# Fitting a minibinder to an HxlR-type helix-turn-helix protein

A tryptophan, with its broad double ring, stands out on a helical surface of the target, among leucines, valines, prolines and scattered charges. The target is an HTH hxlR-type domain-containing protein from Alphaproteobacteria, and the sequence shown may be one domain of it. The binder is a 68-residue minibinder with three helices.

Target sequence: MTMQDGKTRFPEGHLTCPVRRTLSVISGKWTLLILHELMVQPRRFNALKRDLNGISQRLLTAQLKAMVEEGLVHREVHDVVPPHVEYSLTAKGHSLKPVIDALEAWGAAEIAAEPAG

Starting binder: MTEEERNRRFEEALDRAIATFKRQKEQGDEFGADWYAIFKKIREQGPKPDTPEEFLERIKRAAEEARQ

Predicted structure:
């Protein structure tokens, strides 16, 4: 029932559901674009919203919440005055770098950047 | 930059990703094993996504096909 009851951490030859879980996390382009921005540095919500031109506040909130729940993003509250929240990648989030690199090779960097030019 | 050059760069990025995920799979990393299977299938289908949305759709299809 738990992870400790498995003989191997990843049963070979058997189909597992990690592929479906990965797809649920990256089903939209916004998740990958958020990952791209966070691979550079931690960011506050408003900075992400500005850099991801065209995303609504409601959608960004939902995406970040899903990414935190899936263990891709870490949300940290800084206890200062005024307090602020930063989002950063976890180790799992950073492990998606090869996916981001493939998107960059196809020109995803232009999509993640402001379409100014 | 020509279409052929863009396709070549895309294929190189796929090959680098496949190599990285293959090493993760060999180390027992379930997440890496899943991405390895997906990228291998995309590589075999040919690299002709026109947009990032199309690339994501290929990932989704490859994962669903691997499930069956």
């Amino acid at each position: 029932m738990t992870m400790q009851d498995g003989k191997t951490r990843f049963p070979e030859g058997h189909l597992t559901c990690p592929v479906r879980r990965t797809l649920s996390v990256i089903s939209g382009k916004w998740t990958l674009l958020i990952l791209h921005e966070l691979m550079v540095q931690p960011r506050r919500f408003n900075a992400l919203k500005r850099d991801l031109n065209g995303i609504s506040q409601r959608l960004l909130t939902a995406q970040l919440k899903a990414m935190v729940e899936e263990g891709l993003v870490h949300r940290e509250v800084h206890d200062v005055v005024p307090p602020h929240v930063e989002y950063s990648l976890t180790a799992k989030g950073h492990s998606l770098k090869p996916v981001i690199d493939a998107l960059e090779a196809w020109g995803a960097a232009e999509i993640a950047a402001e379409p100014a030019g | 930059m020509t279409e052929e050059e863009r396709n070549r760069r895309f294929e190189e990025a796929l090959d680098r990703a496949i190599a990285t995920f293959k090493r993760q799979k060999e180390q027992g990393d379930e997440f890496g094993a899943d991405w390895y299977a997906i990228f291998k299938k995309i590589r075999e289908q040919g690299p002709k996504p026109d947009t990032p949305e199309e690339f994501l759709e290929r990932i989704k299809r490859a994962a669903e096909e691997a499930r069956q």

All structures and binding effects here come from computation, and none has been measured in a laboratory. Each round makes one or more replacements in the parent, the best design so far, and compares the result with it. The starting binder is the first parent, and its position on the target cannot be modelled reliably.

## Round 1: aspartate 29 to glutamate, phenylalanine 39 to isoleucine

Changing aspartate 29 to glutamate and phenylalanine 39 to isoleucine is predicted to destabilize the complex. The first lengthens an acidic side chain in a binder loop, while the second trades a ring in helix 2 for a smaller, branched group. Neither design docks reliably, so contacts cannot explain the loss or assign it to either replacement. Both are dropped.

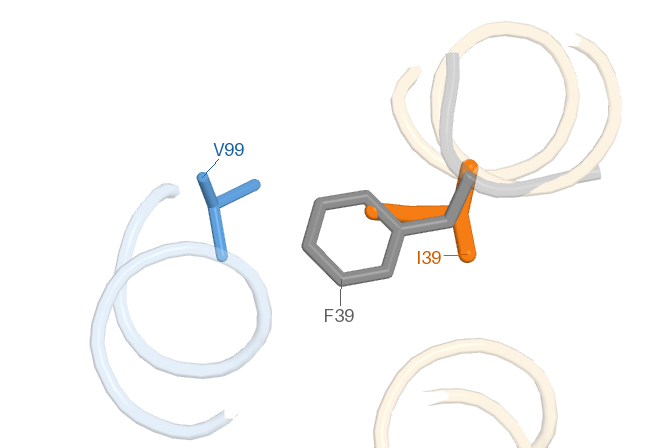
Phenylalanine 39 to isoleucine beside target Val99, with the old binder laid onto the new pose and, as in every close-up, the old side chain gray, the new one orange and target residues blue. The close-ups each come from a single predicted structure, whose polar contacts are dashed; the text counts only contacts that most of the models share.

## Round 2: phenylalanine 31 to glutamate

With phenylalanine 31 to glutamate, in helix 2, predicted binding is about the same. The new glutamate rests against the target's Pro18, whereas the parent offers no dependable contacts for comparison. Proline cannot balance a negative charge, which may be why this contact brings no benefit. Phe31 stays.

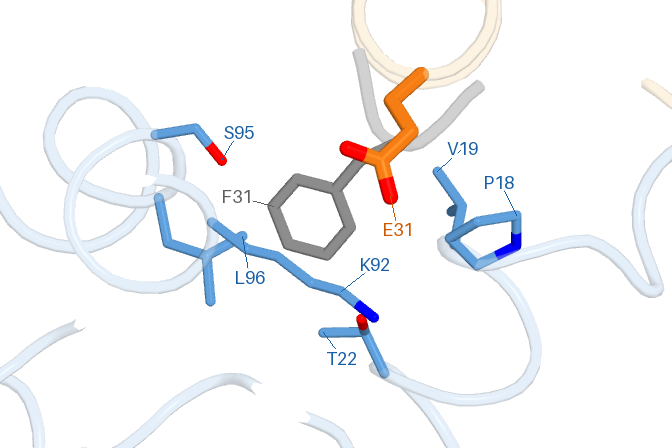
Phenylalanine 31 to glutamate, with target Pro18, Val19, Thr22, Lys92, Ser95 and Leu96.

## Round 3: alanine 17 to phenylalanine, alanine 63 to arginine

Predicted binding is weaker after changing alanine 17 to phenylalanine and alanine 63 to arginine. Small side chains in helices 1 and 3 give way to a bulky ring and a long, positively charged group. Crowding is conceivable, but with no settled placement the cause remains unknown. The parent keeps both alanines.

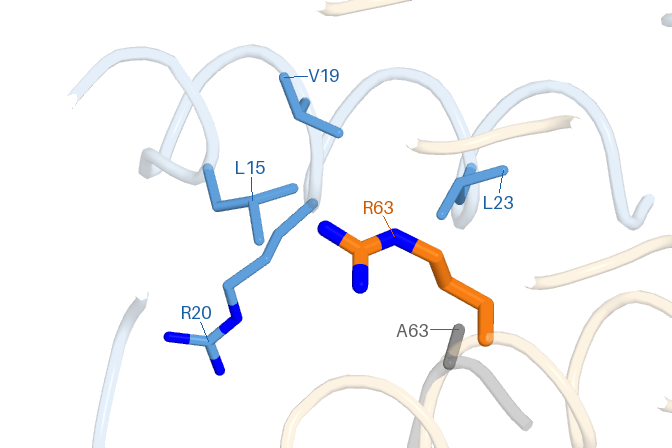
Alanine 63 to arginine, with target Leu15, Val19, Arg20 and Leu23.

## Round 4: lysine 60 to glutamate

Changing lysine 60 to glutamate leaves the predicted stability of the complex essentially unchanged. This reverses a charge on helix 3, yet the binder's location remains uncertain and no partner for either charge can be identified. Lys60 is retained.

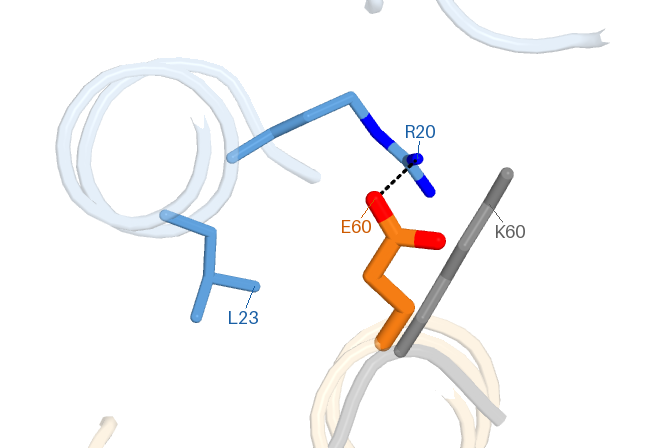
Lysine 60 to glutamate near target Arg20 and Leu23, with the old binder laid onto the new pose.

## Round 5: asparagine 7 to phenylalanine

The replacement of asparagine 7 to phenylalanine makes little difference to predicted binding. An aromatic ring on helix 1 offers more nonpolar surface than the amide does, but it produces no trustworthy docking arrangement. It is not carried forward.

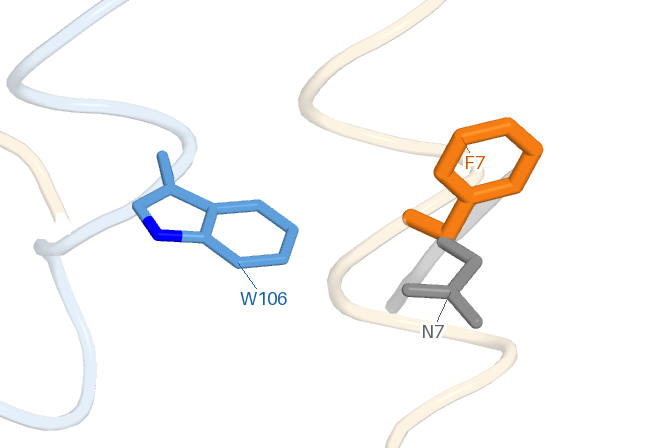
Asparagine 7 to phenylalanine, with target Trp106.

## Round 6: phenylalanine 21 to tyrosine, isoleucine 38 to leucine

Together, phenylalanine 21 to tyrosine and isoleucine 38 to leucine are predicted to be roughly neutral. One adds a hydroxyl to a ring in helix 1, and the other moves a side-chain branch in helix 2. The interface is still unresolved, and the parent stands.

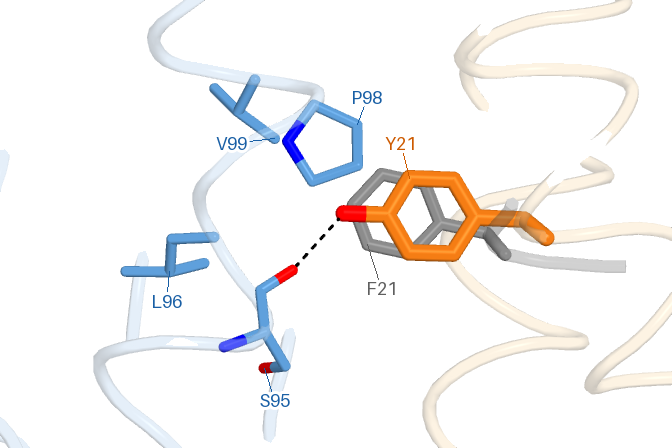
Phenylalanine 21 to tyrosine, with target Ser95, Leu96, Pro98 and Val99.

## Round 7: tryptophan 35 to leucine

Predicted binding holds about level with tryptophan 35 to leucine, although helix 2 loses a large ring system. Trp35 stays. Since neither binder has a defined position, the tie says little about its value: a parent that docks poorly may have little to lose.

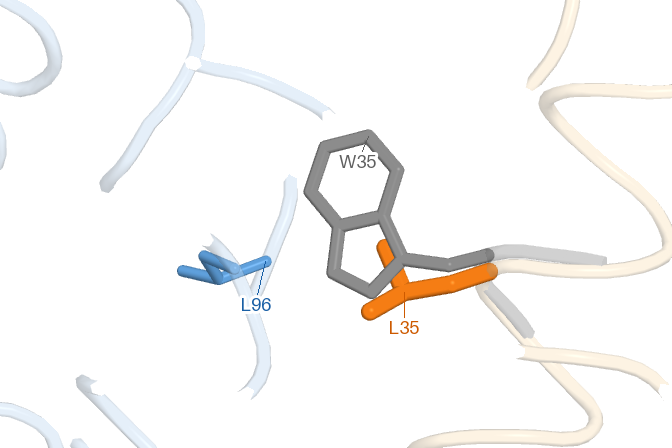
Tryptophan 35 to leucine near target Leu96, with the old binder laid onto the new pose.

## Round 8: proline 49 to alanine, leucine 56 to methionine

The pair proline 49 to alanine and leucine 56 to methionine is predicted neither to stabilize nor to destabilize the complex appreciably. Alanine loosens a loop's backbone, and methionine gives helix 3 a more flexible hydrophobic side chain. No reliable contacts emerge, and both are set aside.

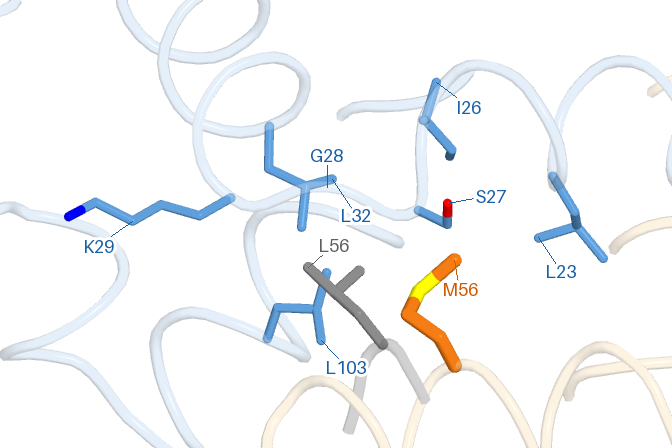
Leucine 56 to methionine, with target Leu23, Ile26, Ser27, Lys29, Leu32 and Leu103.

## Round 9: alanine 66 to lysine

Changing alanine 66 to lysine has no clear effect on predicted binding. It adds a positive charge near the end of helix 3, but the binder still finds no definite seat on the target. The parent is unchanged.

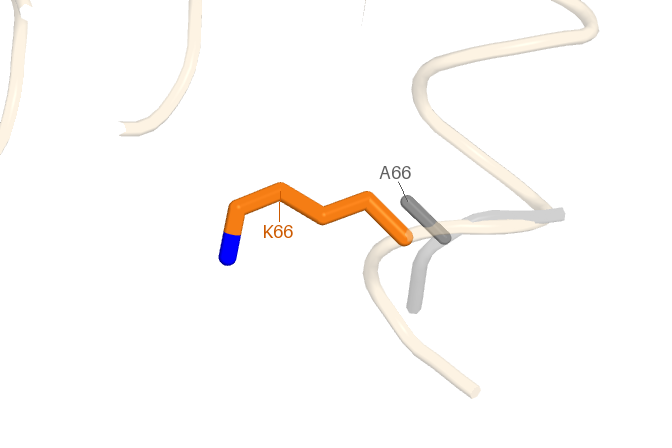
Alanine 66 to lysine, with the old binder laid onto the new pose and no target residue close enough to draw.

## Round 10: phenylalanine 31 to leucine, alanine 66 to tyrosine

With phenylalanine 31 to leucine and alanine 66 to tyrosine, predicted binding again resembles the parent's. Helix 2 loses a ring and helix 3 gains one, without resolving how the proteins meet. Neither replacement is kept.

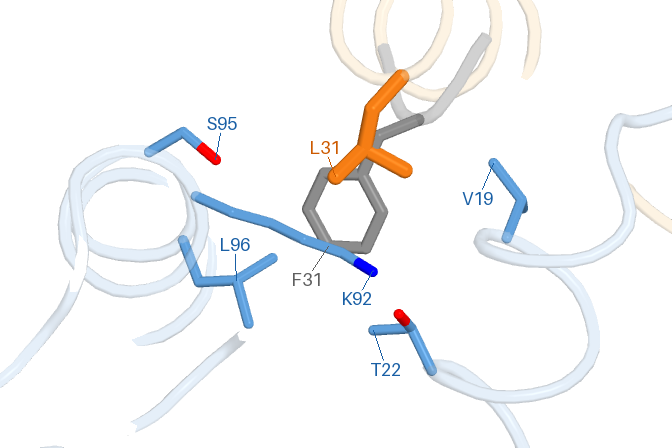
Phenylalanine 31 to leucine, with target Val19, Thr22, Lys92, Ser95 and Leu96.

## Round 11: glutamate 53 to glutamine, alanine 66 to leucine

Changing glutamate 53 to glutamine and alanine 66 to leucine is predicted to stabilize the complex greatly, and this design becomes the parent. The binder now takes a defined position. Gln53, at the start of helix 3, forms a hydrogen bond with the backbone of target Ala113 and lies against Pro115. Leu66, at the other end of that helix, makes no consistent contact with the target.

Unlike glutamate, glutamine is neutral and can donate a hydrogen bond, which plausibly suits a stretch of target containing the acidic Glu110 and Glu114. Leucine might help indirectly by supporting the binder's fold. Neither replacement is tested alone, so the gain belongs to the pair.

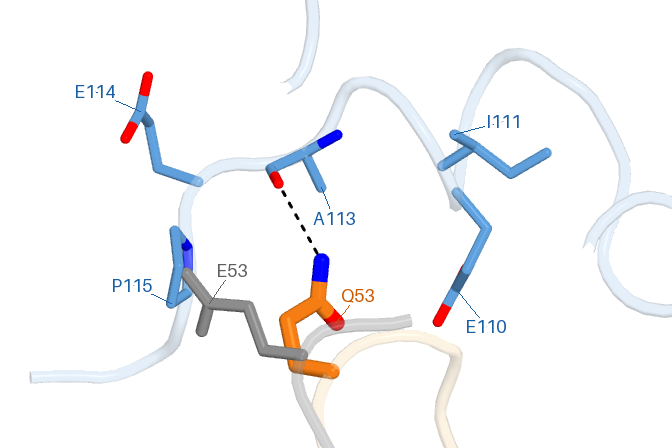
Glutamate 53 to glutamine near target Glu110, Ile111, Ala113, Glu114 and Pro115, with the old binder laid onto the new pose.

## Round 12: aspartate 34 to glycine

Predicted binding is stronger with aspartate 34 to glycine. In the parent, Asp34 on helix 2 presses against target Val19, while the glycine only grazes Leu15 and Val19. A carboxylate against a hydrophobic side chain gives up some contact with water and gains no polar partner. Removing that mismatch probably outweighs glycine's usual cost to a helix. Gly34 joins the parent.

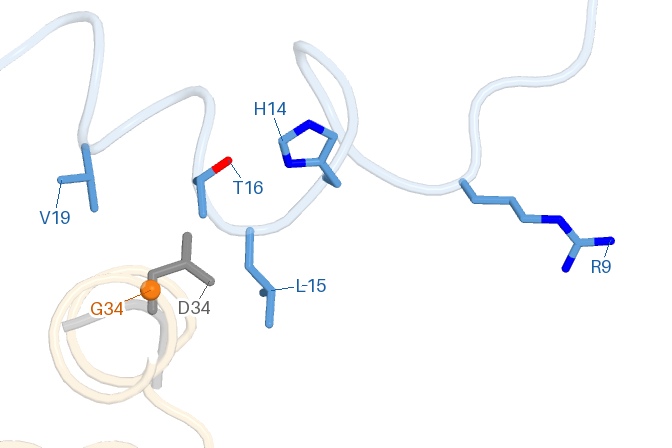
Aspartate 34 to glycine, with target Arg9, His14, Leu15, Thr16 and Val19.

## Round 13: threonine 51 to tryptophan, phenylalanine 55 to methionine

The combination of threonine 51 to tryptophan and phenylalanine 55 to methionine is predicted to destabilize the complex severely. In the parent, loop residue Thr51 just brushes target Trp106, and Phe55 on helix 3 nestles against Ala102, Leu103 and Trp106. After the replacements, the binder can no longer be placed reliably.

Methionine may fill that nonpolar patch less well than a flat ring, or the new tryptophan may crowd the loop. This round cannot separate those explanations, and both replacements are discarded.

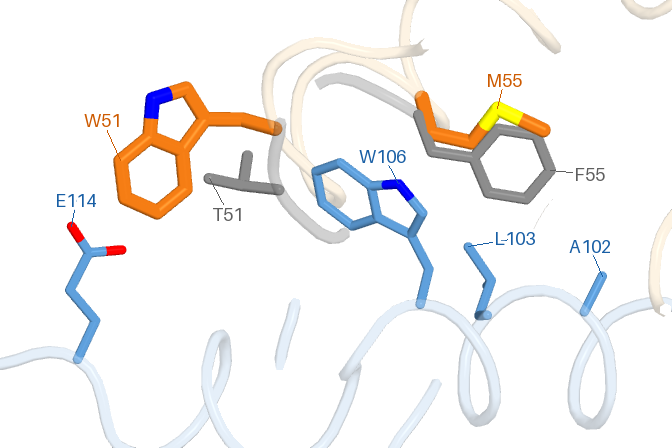
Phenylalanine 55 to methionine and threonine 51 to tryptophan, with target Ala102, Leu103, Trp106 and Glu114.

## Round 14: isoleucine 59 to leucine

Changing isoleucine 59 to leucine is predicted to stabilize the complex. Both side chains reach from helix 3 to target Leu23. Elsewhere, binder Lys60 gains contact with Leu23, while binder Phe21 loses contact with target Val99.

These shifts suggest a small adjustment in how the binder sits, though they do not fully explain the gain. Leucine branches farther from the backbone and generally suits a helix better, so it may fit here more easily. Leu59 is carried forward.

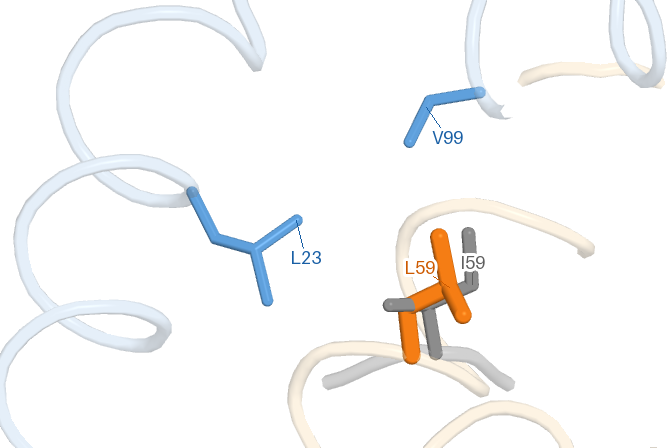
Isoleucine 59 to leucine, with target Leu23 and Val99.

## Round 15: aspartate 50 to lysine

Predicted binding is much the same after aspartate 50 to lysine. Either loop residue forms a hydrogen bond to target Trp106 through its own backbone, which probably explains why reversing the side-chain charge matters so little. A new contact between binder Arg67 and target Gly13 brings no evident advantage. Asp50 remains.

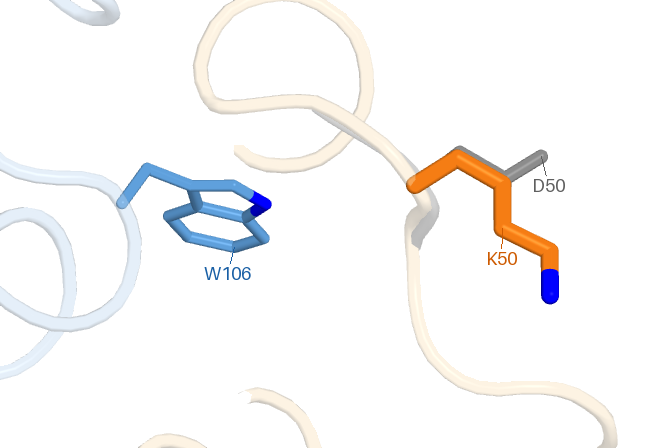
Aspartate 50 to lysine, with target Trp106.

## Round 16: alanine 37 to leucine

The change of alanine 37 to leucine leaves predicted binding about where it was. Ala37 on helix 2 has no regular partner on the target, whereas leucine reaches Glu12 and Leu15. On helix 1, however, binder Arg6 loses contact with target Trp106, and binder Arg9 with target Ala105. Gains on one side may offset losses on the other, and Ala37 stays.

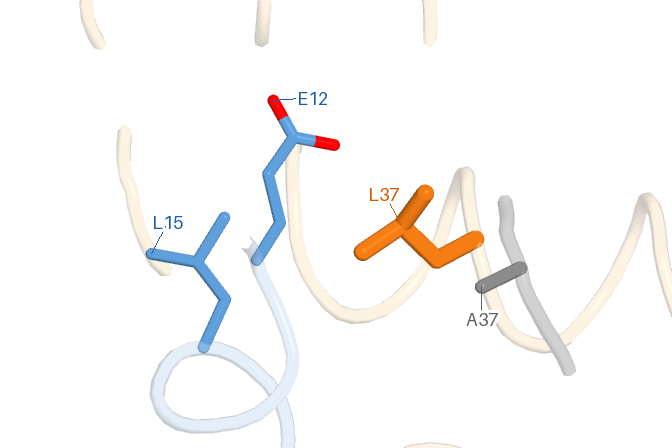
Alanine 37 to leucine, with target Glu12 and Leu15.

## The resulting design

The best design is the one from round 14. It carries aspartate 34 to glycine, glutamate 53 to glutamine, isoleucine 59 to leucine and alanine 66 to leucine. Its predicted binding is far stronger than the starting binder's, and its interface is modelled with confidence.

Final binder: MTEEERNRRFEEALDRAIATFKRQKEQGDEFGAGWYAIFKKIREQGPKPDTPQEFLERLKRAAEELRQ

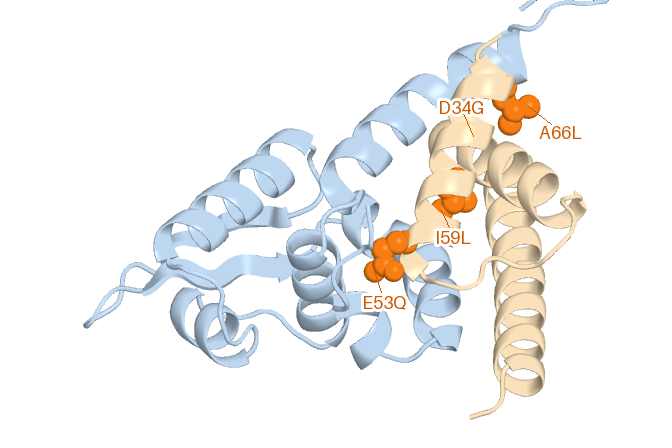
The whole final complex, with the target pale blue, the binder pale orange and the side chains that differ from the start shown as orange spheres.

## What this target wants from a binder

The predictions favor a largely nonpolar face with polar contacts at its edges. Target Trp106 is surrounded by binder Arg6, Phe10, Pro49, Pro52 and Phe55, and is hydrogen bonded to the backbone at position 50, where either charge is tolerated. Phe55 and Leu56 cover target Leu103, while Ala13, Ala17, Thr20 and Phe21 lie along the target helix bearing Pro98 and Ala102.

On helix 2, the aromatic Phe31, Trp35 and Phe39, together with Ile38, cover a patch formed by target Pro18, Val19, Leu23, Leu96 and Val99. These roles come from the final model, since their replacements were tried only in a parent of uncertain position. More direct comparisons favor glycine over aspartate at 34, facing Val19, and leucine over isoleucine at 59, facing Leu23.

Along helix 3, Gln53 bonds to the backbone of target Ala113, Lys60 to Ser27 and the Ala63 backbone to Thr16, while Glu64 forms a salt bridge with Arg20. Leu66 touches target Thr16 in the final model and is best kept together with Gln53. Binder Arg67 lies close to the like-charged Arg20, a possible strain that remains untested.

The predictions argue against an acid beside target Val19, and against combining tryptophan at 51 with methionine at 55. They also give no reason to add bulk at 37 merely to touch more of the target.